The target is an SRPBCC family protein from Pseudomonadota.

Target sequence: MSQQRIDVVQEFRKPVEEVFAYLADHNNLTKVFGIPVKRVRDGQGDVNGVGSVRSMGFAPLAVEETVVGVVQNQSIDYEITRGGGPLKNHHGRLTFTKTASGSRVQWSITFESPLPVVGTVVRQVLKQGLSMGLRKIA

Starting nanobody, numbered sequentially rather than by an antibody scheme: QVQLVESGGGLVQVGGSLRLSCVVSGSISIIYLMGWYRQAPGKRREMVADILGNGSTRYAGSVKGRFTISRDNAKKTSYLQMNNVKPEDTGVYYCRLISGGRYWGQGTQVTVSS

Modelled complex:
């Protein structure tokens, strides 16, 4: 298995609360990734909170991701729970930090691939997509 | 400190039924999600079912209509009722808990024989 890691950092001149609220909303991720993203199960208490599920992409390649941790204005953790093909042990984490001029988001994704080339291609595509998407909404 | 104890695994004939239980013990805050995952040899661990505190459920397509997840919030227990089992249901079944932290059970073997 080939282990892969993505870390994308983006500075924002917006308050951390605003950036967190935007990226926590599953439906806004369409603008980050440029693909269909829709919340398909509400979390309890917070529709985008822990236990909520988003569907991303087009069938049959669509994946579902479940939010598995939230610390308000600080972090969001999520995992692929359906789809993702041959990829294993996927985990995503957004970390939000207040800065002197606004805020910073670090988006970290880890996963394993059975083939190194497939893992490298997926990593590069995701890294570029996250980098461009976060810059666009900055 | 937090422990997840699975029980109810074992050998079951094709078409039969089995009920898995997962009991949470220890000091724990609100339980947001209880779930069941499984892993067959040589395959990745996959979600089977999960349930939120309000009773909202989700199932993998391969088990929908055959398996039922439930929870007893007072007992901090989830149940997976497995009906009409198939050979492809064979694997290690893991309890999943999401609360203030994220936890896995040790797993219980389910083997479907013909």
């Amino acid at each position: 298995m080939s282990q892969q890691r993505i870390d994308v950092v983006q500075e924002f001149r917006k308050p951390v609360e605003e950036v967190f609220a935007y990226l926590a909303d599953h439906n806004n991720l369409t603008k980050v990734f440029g693909i269909p993203v829709k919340r398909v199960r509400d979390g309890q208490g917070d529709v985008n909170g822990v236990g909520s599920v988003r569907s991303m992409g087009f069938a049959p390649l669509a994946v579902e991701e479940t939010v598995v941790g939230v610390v308000q204005n600080q972090s969001i953790d999520y995992e692929i729970t359906r789809g993702g093909g041959p990829l294993k042990n996927h985990h995503g984490r957004l970390t939000f930090t207040k800065t002197a001029s606004g805020s910073r988001v670090q988006w970290s994704i880890t996963f394993e691939s059975p083939l190194p080339v497939v893992g490298t291609v997926v990593r590069q595509v995701l890294k570029q997509g996250l980098s461009m998407g976060l810059r666009k909404i900055a | 400190q937090v422990q997840l104890v699975e029980s109810g695994g074992g050998l079951v004939q094709v078409g039969g039924s089995l009920r898995l239980s997962c009991v949470v013990s220890g000091s724990i805050s609100i339980i947001y999600l209880m779930g069941w995952y499984r892993q067959a040899p040589g395959k990745r661990r996959e979600m089977v079912a999960d349930i939120l505190g309000n009773g909202s459920t989700r199932y993998a397509g391969s088990v929908k209509g055959r398996f039922t997840i439930s929870r007893d919030n007072a007992k901090k227990t989830s149940y997976l009722q497995m009906n009409n089992v198939k050979p492809e249901d064979t694997g290690v079944y893991y309890c999943r808990l999401i609360s203030g932290g994220r936890y896995w059970g040790q797993g219980t073997q389910v083997t479907v024989s013909s």

All structures and binding effects described here were predicted by a model, and experiments might show something different.

The first candidate, Y32→F/R58→H, altered the binder's CDR1 and CDR2 loops and scored above the starting design. F32 lay against target V50, as the tyrosine had. R58 had formed a salt bridge with target E64 and hydrogen bonds with target T66 and T81, but had also held its positive charge close to target R41. The shorter histidine hydrogen-bonded to E64 without that conflict. Elsewhere, binder M47 met target T81, binder S56 gained a backbone hydrogen bond with target R41, and binder R102 lost its salt bridge to target D77. Relief of charge repulsion was a plausible cause of the gain, although neither mutation was tested alone. This candidate became the incumbent, the design on which further mutations were made.

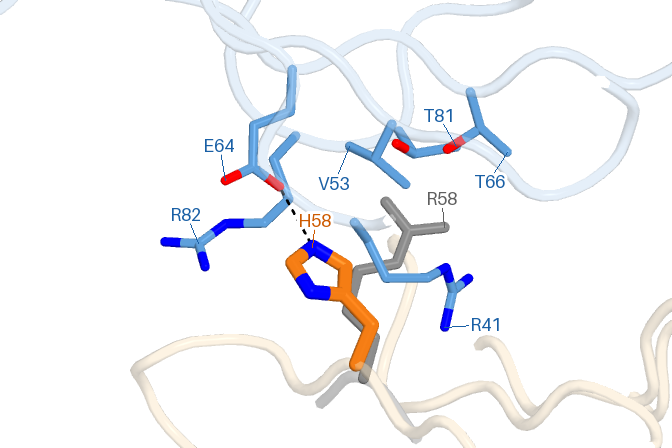
R58→H is shown with target R41, V53, E64, T66, T81 and R82, with the old side chain in gray, the new one in orange and target residues in blue. Each close-up shows one of several predicted models, with close polar atoms joined by dashes; the text follows the consensus of the predictions, so the two can differ.

F32→N, at the same CDR1 position, was favored by the calculation. Asparagine rested against target V50 just as phenylalanine had, so this contact did not require an aromatic ring. The contacts offered no explanation for the gain. N32 was carried forward.

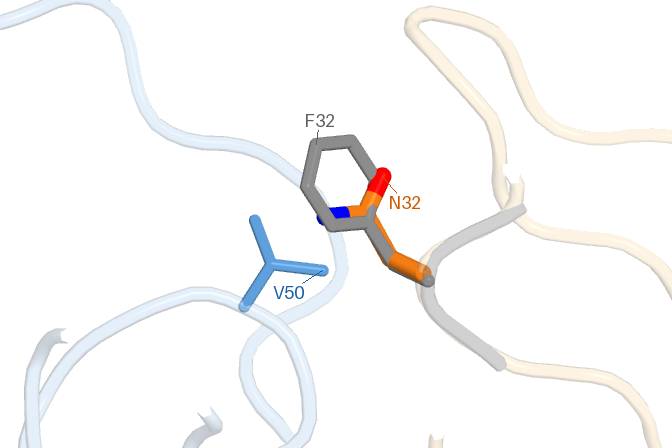
F32→N is shown beside target V50.

The predicted effect of D50→W in CDR2 was strongly negative. The aspartate had formed a salt bridge with target R41. With tryptophan, the binder adopted a different pose, in which the indole lay across target T66, V68 and T81 and hydrogen-bonded to target E79. These contacts apparently could not make up for the lost charge pair and original fit, and D50 stayed.

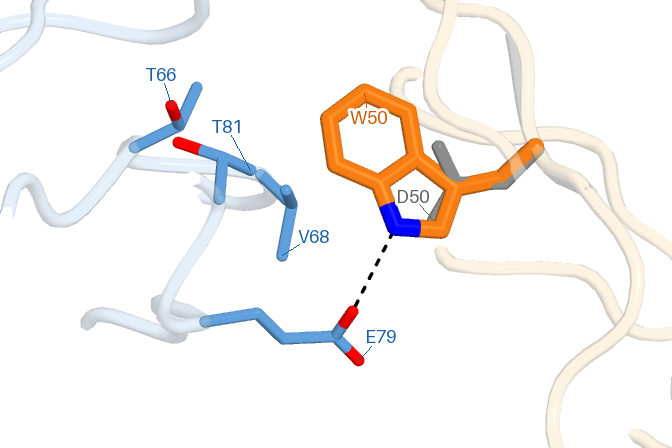
D50→W is shown with target T66, V68, E79 and T81, with the old binder superimposed on the new pose.

I31→T in CDR1 scored about level with the incumbent. The isoleucine had made no consistent contact with the target. Threonine grazed target Q44 and V50, while binder N32 lost its contact with V50. These small changes may have offset each other, and the mutation was not adopted.

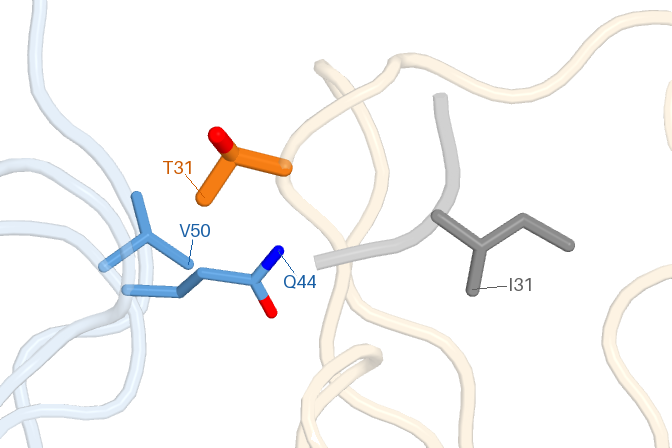
I31→T is shown near target Q44 and V50, with the old binder superimposed on the new pose.

S56→N/R96→K, spanning CDR2 and CDR3, was computed to be highly unfavorable. N56 leaned against target R41 but lacked the backbone hydrogen bond seen with serine. K96 preserved the salt bridge to target E79, which binder R102 now also joined, and binder H58 came against R41. Keeping the charge was therefore not enough. The lost hydrogen bond or the loss of arginine's broad guanidinium group may have mattered, but the two could not be separated. Both mutations were discarded.

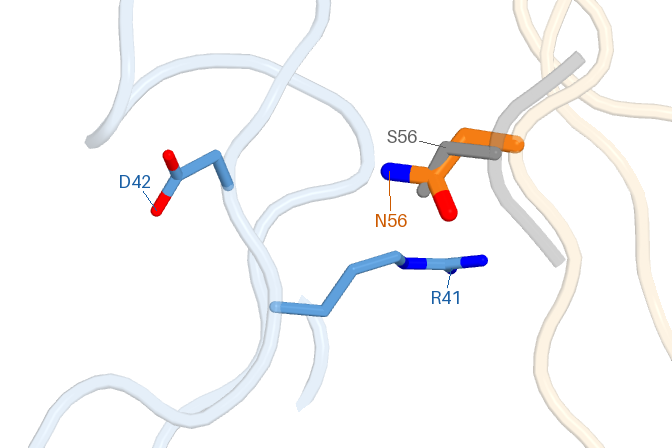
S56→N is shown with target R41 and D42.

L33→H/N54→H placed histidines in CDR1 and CDR2, and it scored far below the incumbent. L33 had only brushed target R41 and G51, whereas N54 had nestled against target Q44 and shared a backbone hydrogen bond with it. The candidate could not be placed reliably on the target, leaving its contacts unknown. Disturbance of the fit around Q44 was one possible cause, and the incumbent was retained.

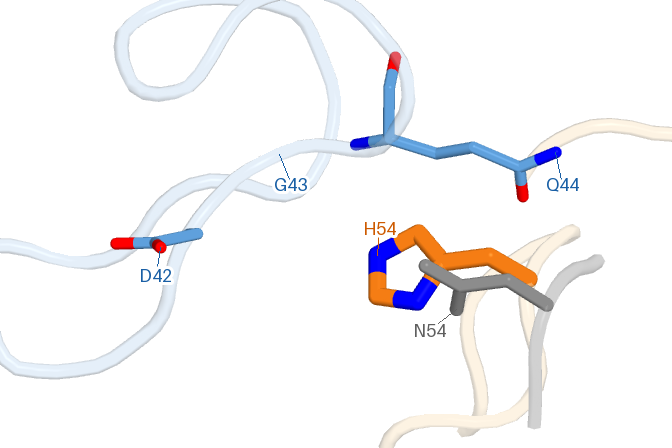
N54→H is shown near target D42, G43 and Q44, with the candidate overlaid on the incumbent's pose.

For Y59→F in CDR2, the predicted effect was essentially neutral. Tyrosine had been in marginal contact with target R82, and the phenylalanine variant made a backbone hydrogen bond there. That bond brought no evident advantage, and the tyrosine hydroxyl seemed dispensable. Y59 remained.

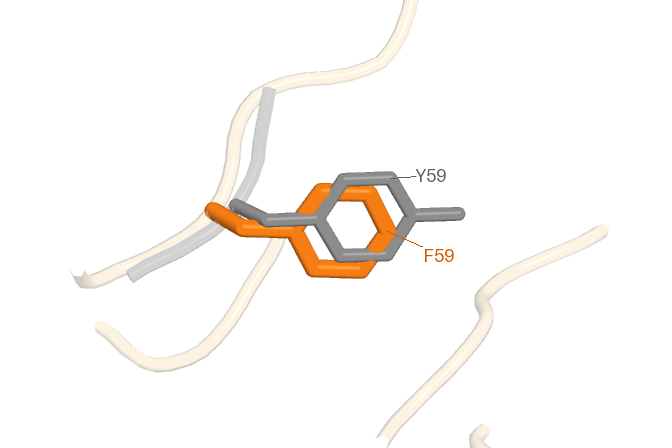
Y59→F is shown with no target residue near enough to be drawn.

The calculation strongly disfavored L52→F/S56→I, both in CDR2. L52 had fitted against target R41 and G43, and S56 had supplied its backbone hydrogen bond with R41. No dependable binding pose emerged for the candidate. An aromatic ring and a branched side chain may have crowded this region, though either could have been responsible. Neither was kept.

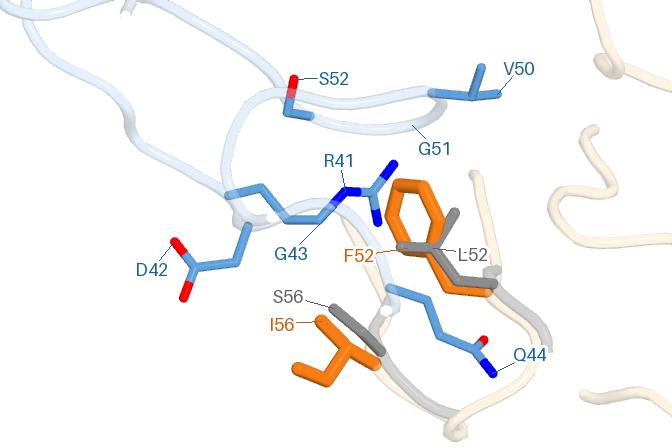
L52→F/S56→I is shown near target R41 to Q44 and V50 to S52, with the candidate overlaid on the incumbent's pose.

H58→R/R102→Q restored the original CDR2 arginine and removed one from CDR3, with a large negative predicted effect. R58 recovered its salt bridge to target E64 and its hydrogen bonds to target T66 and T81. It also returned a positive charge to the vicinity of target R41, and the backbone hydrogen bond between binder S56 and R41 disappeared. Q102 still touched target V68 but no longer D77, while binder I98 gained contact with target V50. The result fitted the idea that arginine at 58 cost more than its polar contacts repaid, but removing a positive charge beside D77 could also have hurt. The incumbent stood.

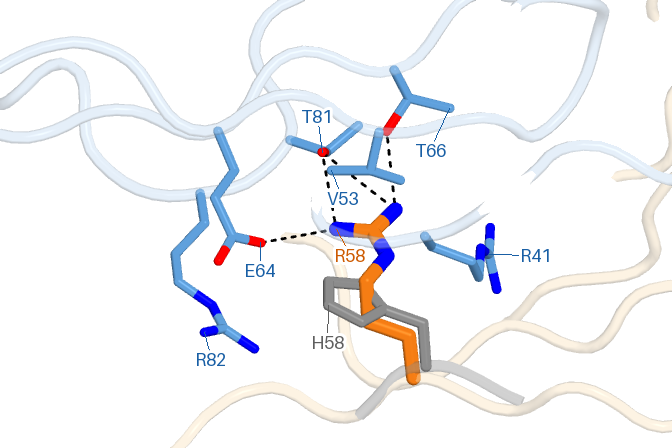
H58→R is shown with target R41, V53, E64, T66, T81 and R82.

I98→F in CDR3 scored far below the incumbent and was dropped. Isoleucine had made a hydrophobic contact with V68, on a target strand. With phenylalanine, the binder's placement became uncertain, suggesting that this site accommodated a compact aliphatic group better than a large, rigid ring.

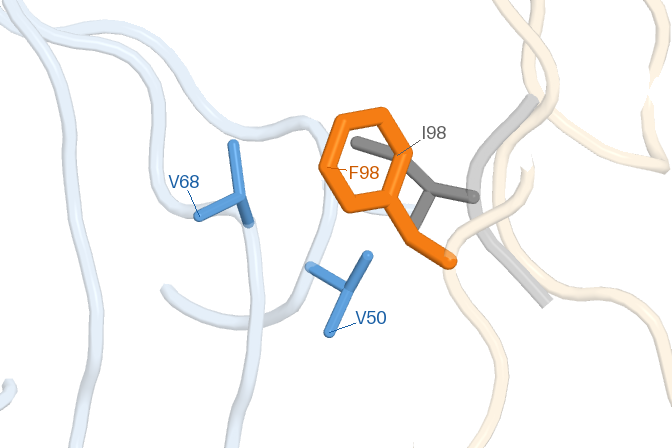
I98→F is shown with target V50 and V68.

L52→Y, a single CDR2 mutation, was computed to be very unfavorable. Leucine had sat against target R41 and G43, whereas the tyrosine variant had no trustworthy pose. Here the loss could be assigned to position 52 alone, where an aromatic ring probably fitted poorly. Leucine was retained.

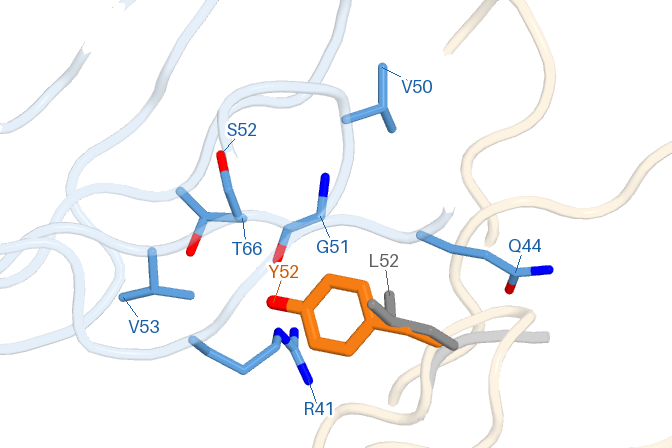
L52→Y is shown near target R41, Q44, V50 to V53 and T66, with the candidate overlaid on the incumbent's pose.

G53→N/Y59→K, also in CDR2, was disfavored by the calculation. The backbone hydrogen bond between G53 and target Q44 gave way to a glancing contact, and K59 lost the tyrosine's faint contact with target R82. Glycine may have allowed a backbone shape suited to Q44, while lysine may have been repelled by R82. Neither mutation was carried forward.

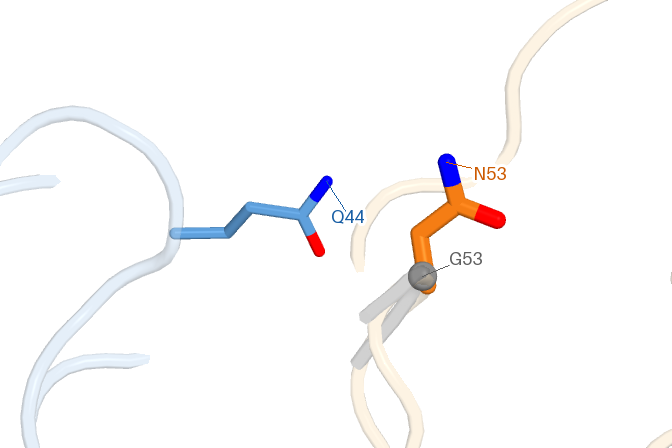
G53→N is shown beside target Q44.

L52→E/Y59→E added two negative charges to CDR2 and scored far below the incumbent. The original residues had lain near target R41 and R82, respectively, so glutamates might have formed salt bridges. Instead, the model found no convincing arrangement of the complex. Loss of leucine's nonpolar contact was a likely contributor, though it was not isolated, and the candidate was set aside.

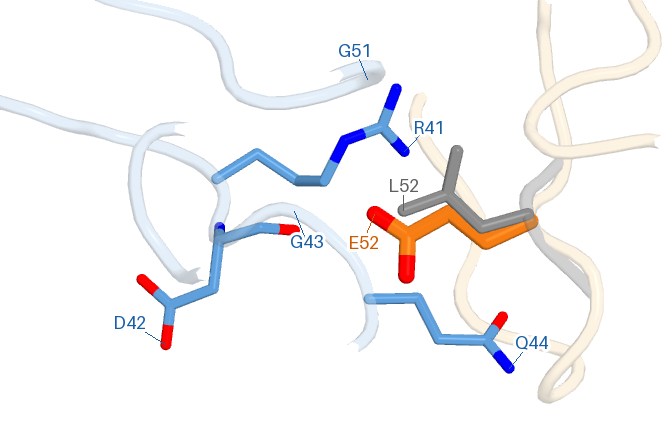
L52→E is shown near target R41 to Q44 and G51, with the candidate overlaid on the incumbent's pose.

The CDR2 pair L52→F/S56→N was heavily disfavored by the calculation. Both original residues had engaged target R41, and without them the binding pose was again unresolved. Each mutation had already appeared in another strongly disfavored pair, consistent with a region intolerant of added bulk. The incumbent was unchanged.

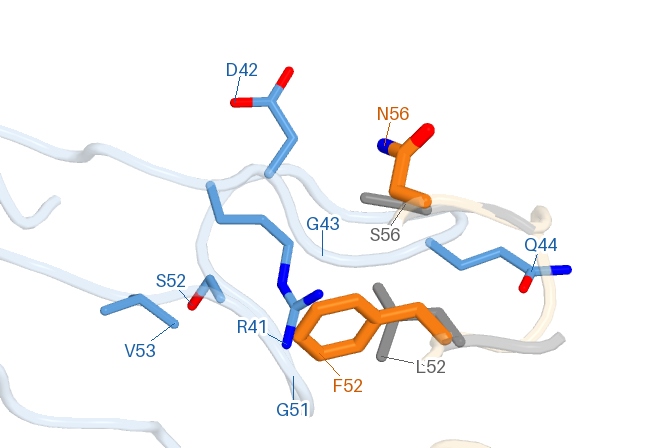
L52→F/S56→N is shown near target R41 to Q44 and G51 to V53, with the candidate overlaid on the incumbent's pose.

For I30→S/I31→T in CDR1, the predicted effect was positive. Neither isoleucine had held a stable contact with the target. Both new residues lightly touched target Q44, while binder N32 lost its contact with target V50. Because I31→T alone had been neutral, the gain appeared to depend on S30, by itself or together with T31. Small polar groups may have suited this edge of the interface, but such faint contacts explained little. Both mutations were kept.

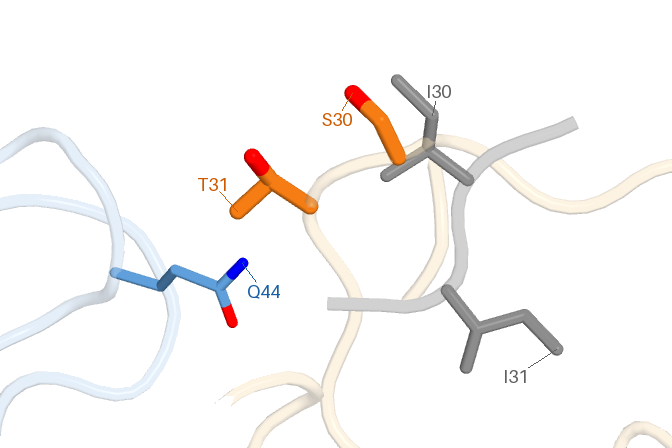
I30→S/I31→T is shown near target Q44, with the old binder superimposed on the new pose.

The best design overall carried I30→S/I31→T/Y32→N/R58→H and scored far above the starting nanobody, with a confidently predicted interface.

Final sequence: QVQLVESGGGLVQVGGSLRLSCVVSGSISSTNLMGWYRQAPGKRREMVADILGNGSTHYAGSVKGRFTISRDNAKKTSYLQMNNVKPEDTGVYYCRLISGGRYWGQGTQVTVSS

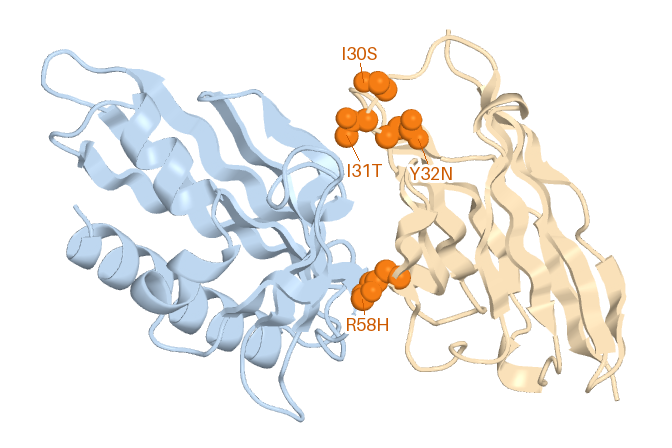
The whole final complex is shown with the target in pale blue, the binder in pale orange and side chains that differ from the start as orange spheres.

Taken together, the predictions favored a binder whose CDR2 fitted closely around target R41 and the adjoining loop. Binder D50 supplied the complementary charge, L52 an aliphatic surface, and the small S56 a backbone hydrogen bond, while G53 and N54 made backbone hydrogen bonds with target Q44. At binder position 58, the favored designs used histidine, which reached target E64 without setting a full positive charge beside R41.

In CDR3, the modelled interface paired arginines at 96 and 102 with target E79 and D77, and placed the compact, hydrophobic I98 against target V50 and V68. The binder's framework also took part, although it was never varied: M47 met target T81, and R44 lay against target K88 and hydrogen-bonded to the backbone of target G83 and G85.

The predictions favored small polar residues at binder positions 30 to 32 and were indifferent between tyrosine and phenylalanine at 59. They argued against bulky aromatics at 50, 52 and 98. On the less certain evidence of paired mutations, they also discouraged glutamate at 52, larger residues at 53, 54 and 56, and arginine at 58.